Interviewer: The target is a type II toxin-antitoxin system RelE/ParE family toxin from Thalassospira: MVIWSDHALSQLGQIHRYISETAPHYARHVSDTIADKSETLADFSARGRIVPEIGNPQIREIAVFSWRLIYQTDSGQTVIIAILHQRQSFTLPPTDND

The starting antibody Fv, with VH and VL each numbered sequentially, is: VH: EVQLVQSGPELKKPGASVKVSCKASGYSIQLRPMNWVRQAPGQGLEWMGWIDTLNGKATYADDFKGRFVFSLDTSVSTAYLQISSLKAEDTAVYYCERTPPHGNWGQGTLVTVSS VL: DIQVTQSPSSLSASVGDRVTITCITSTDNGGKANWYQQKPGKVPKLLISGASSLEPGVPSRFSGSGSGTDFTLTISSLQPEDVATYYCLQSVGDISTFGQGTKVEIK

Co-folded model of the target and the binder:
Amino acid sequence: MVIWSDHALSQLGQIHRYISETAPHYARHVSDTIADKSETLADFSARGRIVPEIGNPQIREIAVFSWRLIYQTDSGQTVIIAILHQRQSFTLPPTDND
Amino acid sequence: EVQLVQSGPELKKPGASVKVSCKASGYSIQLRPMNWVRQAPGQGLEWMGWIDTLNGKATYADDFKGRFVFSLDTSVSTAYLQISSLKAEDTAVYYCERTPPHGNWGQGTLVTVSS
Amino acid sequence: DIQVTQSPSSLSASVGDRVTITCITSTDNGGKANWYQQKPGKVPKLLISGASSLEPGVPSRFSGSGSGTDFTLTISSLQPEDVATYYCLQSVGDISTFGQGTKVEIK
Repeated sequence: MVIWSDHALSQLGQIHRYISETAPHYARHVSDTIADKSETLADFSARGRIVPEIGNPQIREIAVFSWRLIYQTDSGQTVIIAILHQRQSFTLPPTDND
Repeated sequence: EVQLVQSGPELKKPGASVKVSCKASGYSIQLRPMNWVRQAPGQGLEWMGWIDTLNGKATYADDFKGRFVFSLDTSVSTAYLQISSLKAEDTAVYYCERTPPHGNWGQGTLVTVSS
Repeated sequence: DIQVTQSPSSLSASVGDRVTITCITSTDNGGKANWYQQKPGKVPKLLISGASSLEPGVPSRFSGSGSGTDFTLTISSLQPEDVATYYCLQSVGDISTFGQGTKVEIK
């Protein structure tokens, strides 16, 4: 089962809106492809590469077009935690004010 | 498991309004557009339009431009169909459907409009 | 909006017969056809998406084909549980349209 964090859903919306400014049909295609690829991670979660900035085997990514779909596996659950452009660096979300 | 659960049947008089809800569970409602489909008694299916659940933009078939409004509240994972100025010919079952390829249908909401 | 014509409007066939339903759109741009089954008193059910992709749990006797403006649903060996009305949905751009439906009955 694949769950999307609120943060990742917000990023998907941002990507969709960004592409829609010039290519609305392509925006839908990109968003649908990202959703479709995310569903495959229920069964294939270990096949994404380890996010190099993090180095944690439980935090992995797959490429979809020019975006990095970043996910975490925990206790048999796959969670989509971020979507970034391929040129962006990933940082873990900040912990609540240490 | 994906489920679309719609609000219960409505009995309305001409000129009233109705709001049908469609609550999604088992997936994030923003991941797939939501279609609305009408079926009048004894009639075939009519595609009414869809809402893009990522940006809230609705598209309507020609016969449904005007009195029919699709909306979305992602905080409660619910899509809505509002029909204003109800007419007797609006009597039908209204379905929500998650857009294919992995389509799911709500159970339908009967709206009856009579004097 | 586009016009979609489904043929035949009804048919009656014996168990084991091959049944073919066609769906023709008015627009040369072509579209992808989805096929739906609605049994009496039930909600519609998606059988085929993208003209030919069989949905999970749908029996393999159902198949779809076609491209451009002409699309076909085939039931290779009709079974008693296949009594239903079948609808195609055609999409061009952001607009979709159902065919008028084909009622399938057993002789």

Designer: All structures and binding effects here are predictions, not experimental findings.

Interviewer: What happens with VH P33A and L54I plus VL S52T and D94Y?

Designer: The mutant ranks better and becomes the baseline. VL Tyr94 rests against target His25, which the aspartate only grazed, plausibly because a ring offers more surface. VH Ile54 adds target Arg28 to its contacts with Leu12 and His16. VH Ala33 stays against Arg28, while the backbones of VH Gln30 and Leu31 gain hydrogen bonds to it. VL position 52 remains uninvolved. No single mutation can claim the gain.

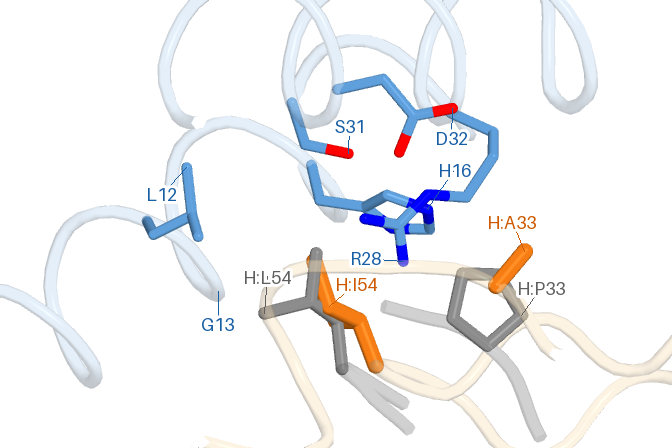
VH L54I and P33A near target Leu12, His16 and Arg28, with old side chains gray, new ones orange and target residues blue. Only one of the repeated predictions is pictured each time, with dashes for its possible hydrogen bonds; the discussion ignores those that don't recur across predictions.

Interviewer: And VH Q30V with T59D?

Designer: The pair is computed to be favorable and is kept. VH Asp59 hydrogen-bonds to target His25, which threonine hardly reached; a carboxylate is a good acceptor for histidine. VH Val30 retains the bond to target Arg28, which is made through the backbone. VH Arg32 also gains a salt bridge to target Asp32.

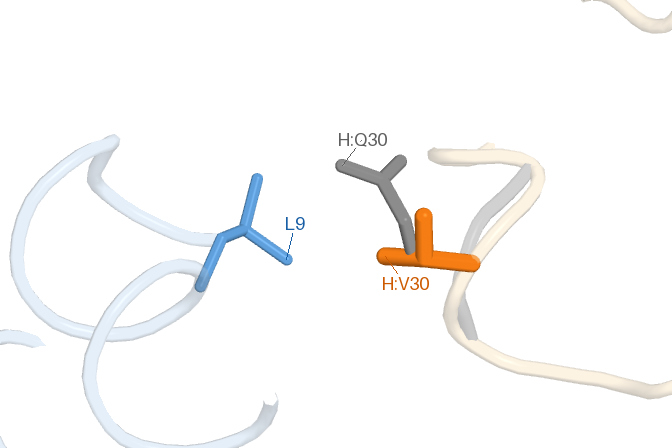
VH Q30V beside target Leu9.

Interviewer: How about VH V30G and D59E?

Designer: This mutant ranks far worse, so the baseline stands. VH Gly30 loses the backbone bond to target Arg28, perhaps because glycine loosens the loop. VH Glu59 keeps the charge but loses the bond to target His25, suggesting that length matters. VH Trp50 also leaves His25.

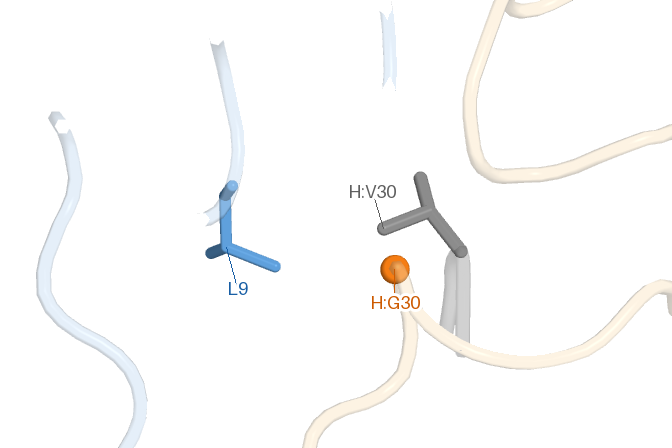
VH V30G beside target Leu9.

Interviewer: What about VH D52Q, D59W and H102N with VL Y94R?

Designer: It underperforms badly in silico, with no reliable binding geometry, so new contacts cannot be read. In the baseline, VH Asp52 forms a salt bridge with target Arg28 and a hydrogen bond with His16, VH Asp59 and VL Tyr94 hold target His25, and VH His102 bonds to target Asp36 and Glu39. Removing two acids and adding arginine probably suits the patch around Arg28 poorly.

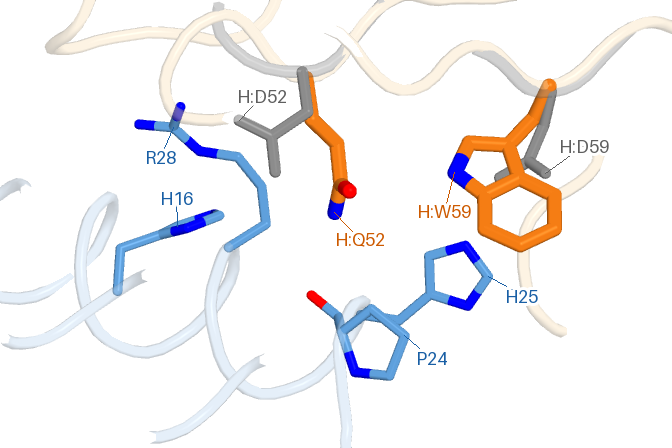
VH D52Q and D59W, overlaid on the baseline pose, near target His16, His25 and Arg28.

Interviewer: Suppose we take VH I54M, N55V and H102F with VL Y94W?

Designer: That is inferior by the score, despite added contacts. VH Met54 reaches target Gly13, VH Val55 reaches target Arg17, and VL Trp94 bonds to target His25 while touching Arg28 and His29. However, VH Phe102 merely leans on target Glu39, unable to make histidine's hydrogen bonds, and VH Val30 loses its bond to Arg28. The polar losses may outweigh the extra surface.

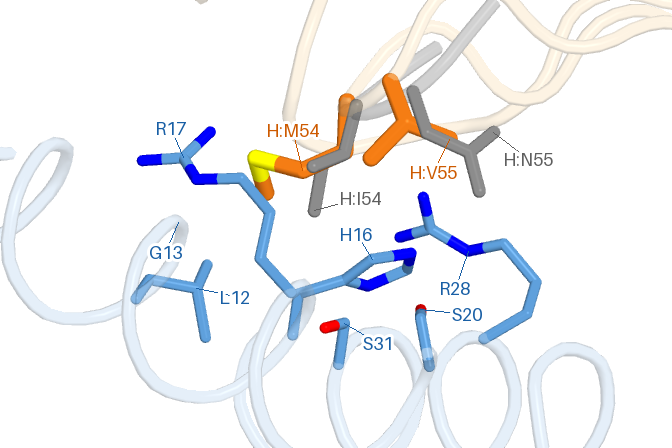
VH I54M and N55V near target Leu12, Gly13, His16 and Arg17.

Interviewer: What comes of VH S28N, I54L, N55S and T99P?

Designer: The mutant outperforms the baseline by a wide margin in silico and replaces it. In VH, Asn28 still touches target Leu9, the restored Leu54 meets target Arg28 as well as Leu12 and His16, and Ser55 largely withdraws from His16. VH Pro99 has no lasting contact, though it might stiffen CDR-H3. VL Tyr94 gains packing and a hydrogen bond to the backbone of target Arg28, and VH Arg32 trades target Asp32 for Glu39. These shifts do not reveal which mutation matters.

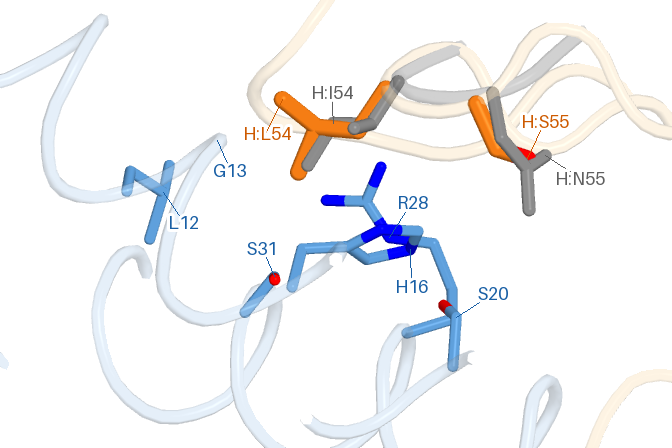
VH I54L and N55S near target Leu12, His16 and Arg28.

Interviewer: And VH D52I with L54M?

Designer: They are computed to be strongly unfavorable, and the complex cannot be placed with confidence. Isoleucine cannot reproduce VH Asp52's salt bridge to target Arg28 or its hydrogen bond to His16. That seems the likelier cause, since VH Met54 appeared earlier in a mutant that still docked.

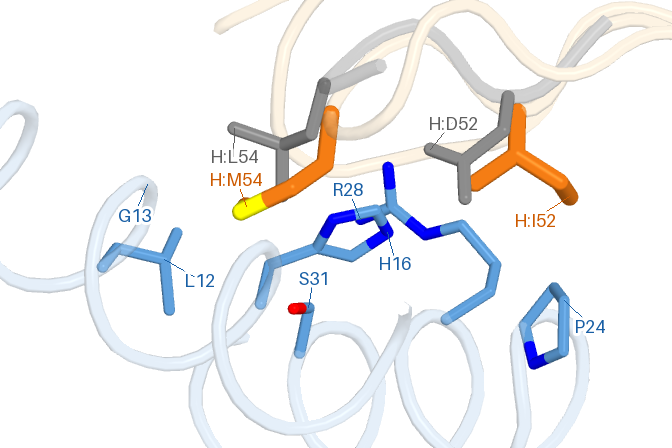
VH L54M and D52I, overlaid on the baseline pose, near target Leu12, His16 and Arg28.

Interviewer: How do VH N28S, V30L and H102R fare with VL Y94D?

Designer: They rank much worse. VL Tyr94 lay across target Arg28, His29 and Asp32, hydrogen-bonding to all three. The aspartate bonds to His25 and pairs with Arg28 but gives up that broad coverage. VH Leu30, Leu31 and Thr53 all lose their bonds to Arg28. VH Ser28 stays on target Leu9, and VH Arg102 gains a salt bridge to target Glu39, evidently too little to compensate.

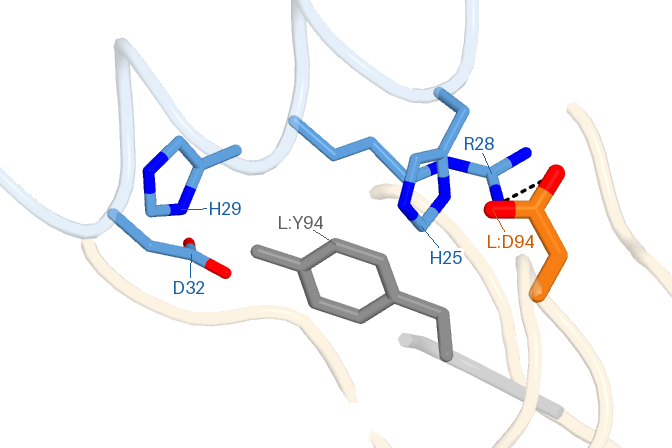
VL Y94D near target His25, Arg28, His29 and Asp32.

Interviewer: What of VH N28D, T53L and L54F with VL I95V?

Designer: The set is far inferior by the score and yields no trustworthy pose. VH Leu53 lacks the hydroxyl with which threonine could bond to target Arg28, and VH Phe54 may crowd target Leu12 and His16. VH Asp28 would put a charge by target Leu9, while VL Val95 shortens a side chain that touched target His25. Any of these could contribute.

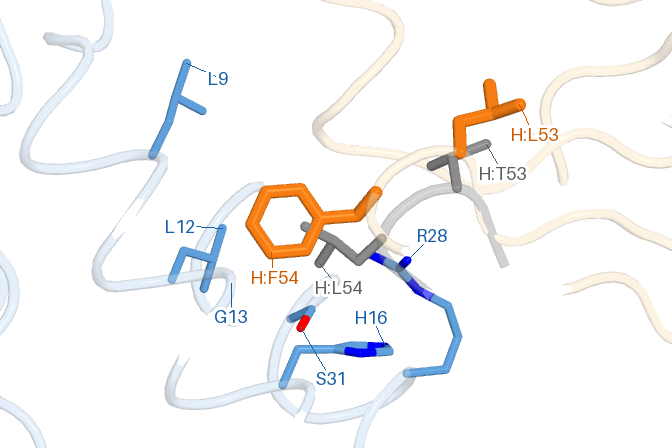
VH L54F and T53L near target Leu12, His16 and Arg28.

Interviewer: What if VL Y94D is paired with VH K57V?

Designer: The pairing is computed to be very unfavorable. VH position 57 has no stable target contact either way, which points toward the tyrosine without proving it. VL Asp94 engages only target His25, abandoning Arg28, His29 and Asp32. VH Trp50 and Asp59 lose His25 and VH Thr53 loses Arg28, so the ring may also help seat its neighbors.

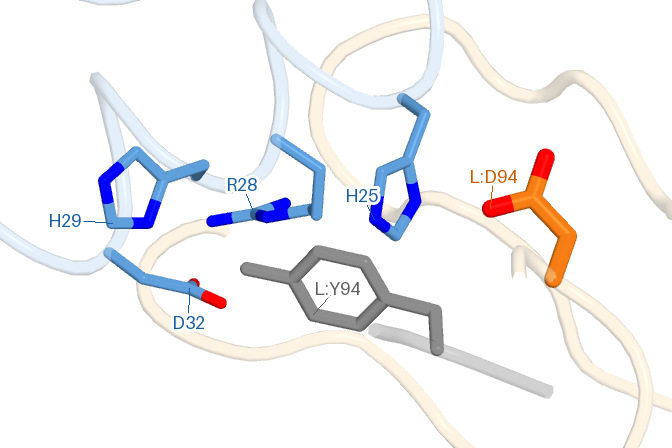
VL Y94D beside target His25, Arg28, His29 and Asp32.

Interviewer: Take VH L54Y and D59E. What results?

Designer: The mutant underperforms heavily in silico, and its placement is uncertain. VH Leu54 fitted against target Leu12, His16 and Arg28, where tyrosine may be too bulky. VH Glu59 already missed target His25 in an earlier mutant, so either change could be responsible.

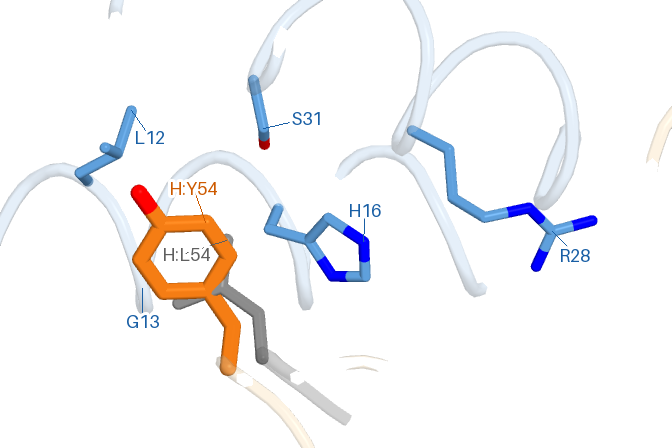
VH L54Y near target Leu12, His16 and Arg28.

Interviewer: And VH L31R with VL I95F?

Designer: This ranks far below the baseline, without a dependable docked structure. VH Leu31 sat against target Trp4 and Ala35, a nonpolar spot where arginine's charge would probably be costly. VL Phe95 also adds bulk where isoleucine met target His25.

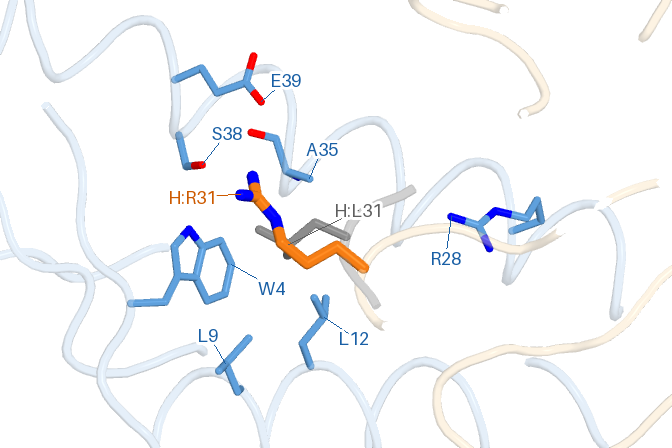
VH L31R near target Trp4, Leu9 and Ala35.

Interviewer: How about VH A33E, D52Q, D59Y and H102Y?

Designer: By the score they are greatly inferior, and no clear binding mode emerges. The aspartates that held target His16, Arg28 and His25 are gone. VH Glu33 might have replaced the charge beside Arg28, but it brings no rescue, perhaps because it is too large for alanine's place. VH His102 was only brushing target Asp36 and Glu39.

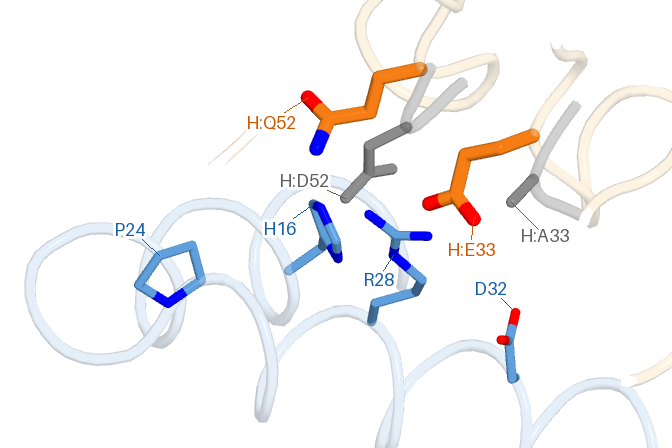
VH D52Q and A33E near target His16, Arg28 and Asp32.

Interviewer: What do VH W50Q and D52L do?

Designer: They rank far worse and leave the pose unresolved. VH Trp50 laid its broad ring against target His25 and Arg28, and VH Asp52 supplied the countercharge for that arginine. Glutamine and leucine presumably remove both kinds of support at once.

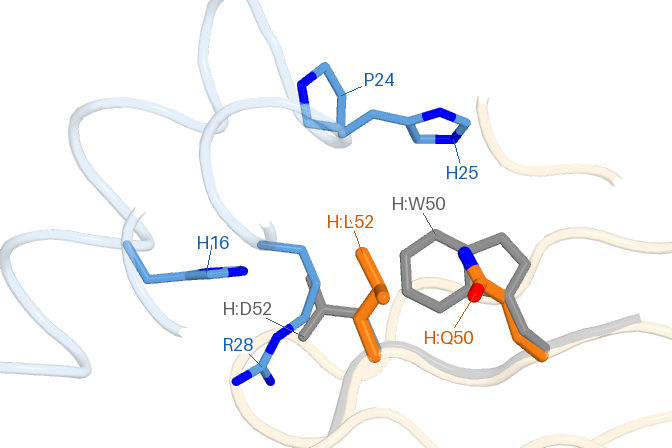
VH D52L and W50Q, overlaid on the baseline pose, near target His16, His25 and Arg28.

Interviewer: Consider VH L31F, R32G, A33L and D52E.

Designer: The combination is computed to be highly unfavorable, with no credible pose. In VH, Gly32 cannot make arginine's salt bridges to target Asp36 and Glu39, while Phe31 and Leu33 enlarge side chains facing target Trp4 and Arg28, respectively. VH Glu52 preserves the charge, but the other changes obscure whether its length is tolerated.

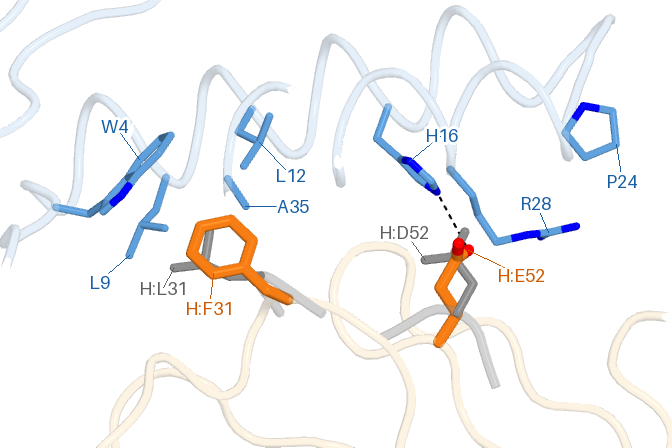
VH L31F and D52E near target Trp4, His16, Arg28 and Ala35.

Interviewer: And VH L31F with VL I95L?

Designer: It underperforms in silico, though less severely. VH Phe31 touches target Leu9 and Leu12 as well as Trp4 and Ala35, but loses the backbone bond to Arg28. VH Asn28 leaves Leu9, and VL Leu95 loses isoleucine's contact with target His25. The larger ring may fill the nonpolar patch at the cost of shifting the loop.

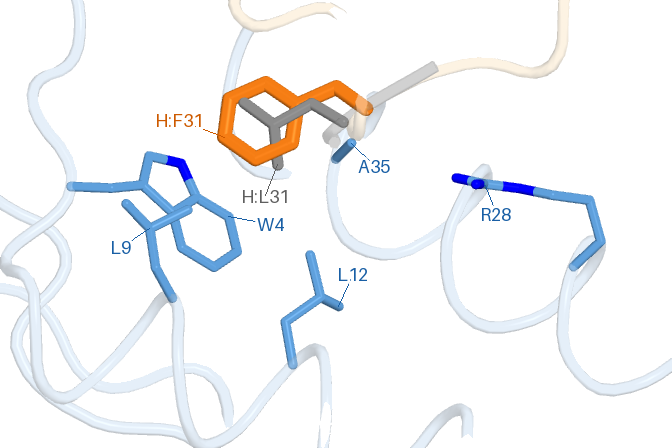
VH L31F near target Trp4, Leu9, Leu12 and Ala35.

Interviewer: What happens with VH H102R and VL G30D?

Designer: The mutant is superior by the score, and both mutations are kept. VH Arg102 lies against target Glu39, which histidine only skimmed, while the new salt bridge to Glu39 comes from VH Arg98. Extra positive charge plausibly suits this acidic area. VH Leu31 regains target Leu9 and VH Ala33's backbone bonds to target Asp32, although VH Leu54 leaves target Arg28 and VL Ile95 leaves target His25. VL Asp30 makes no persistent contact, so its share is unclear.

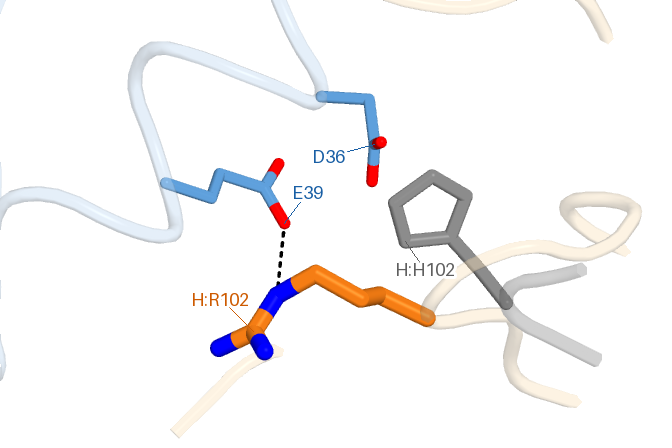
VH H102R near target Asp36 and Glu39, with the previous binder overlaid on the new pose.

Interviewer: Which design is best overall?

Designer: That mutant, which ranks far better than the start and has a confidently predicted interface. It carries VH S28N, Q30V, P33A, N55S, T59D, T99P and H102R, plus VL G30D, S52T and D94Y: VH: EVQLVQSGPELKKPGASVKVSCKASGYNIVLRAMNWVRQAPGQGLEWMGWIDTLSGKADYADDFKGRFVFSLDTSVSTAYLQISSLKAEDTAVYYCERPPPRGNWGQGTLVTVSS VL: DIQVTQSPSSLSASVGDRVTITCITSTDNDGKANWYQQKPGKVPKLLISGATSLEPGVPSRFSGSGSGTDFTLTISSLQPEDVATYYCLQSVGYISTFGQGTKVEIK

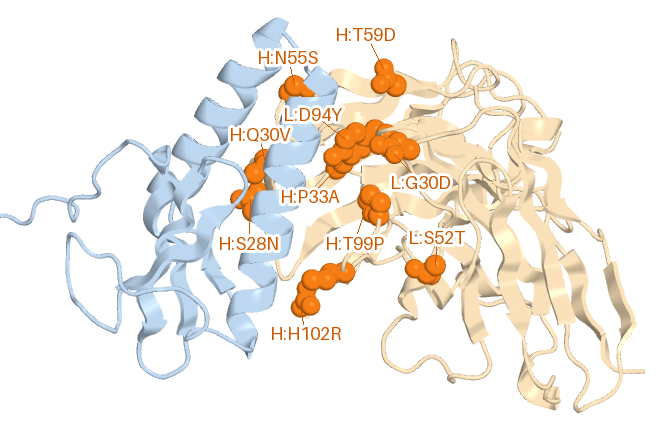
The final complex, with the target pale blue, the binder pale orange and side chains that differ from the start as orange spheres.

Interviewer: So what does this target want from a binder?

Designer: The predictions favor surrounding target Arg28 with a short acid at VH 52, a hydroxyl at VH 53, tryptophan at VH 50, a small residue at VH 33 and backbone bonds from VH Val30 and Leu31. Target His25 is best served by VH Asp59 and VL Tyr94, whose ring also spans Arg28, His29 and Asp32.

Leucine suits VH 31, against target Trp4, Leu9 and Ala35, and VH 54, against target Leu12 and His16. Arginines at VH 32, 98 and 102 complement target Glu39.

The predictions disfavor replacing VH Asp52 or Asp59, returning VL 94 to aspartate, putting glycine at VH 30, or placing charge or aromatic bulk at VH 31 and rings at VH 54. These warnings are inferences from combined mutations, but they suggest that added contacts seldom repay disturbing the bonds around target Arg28 and His25.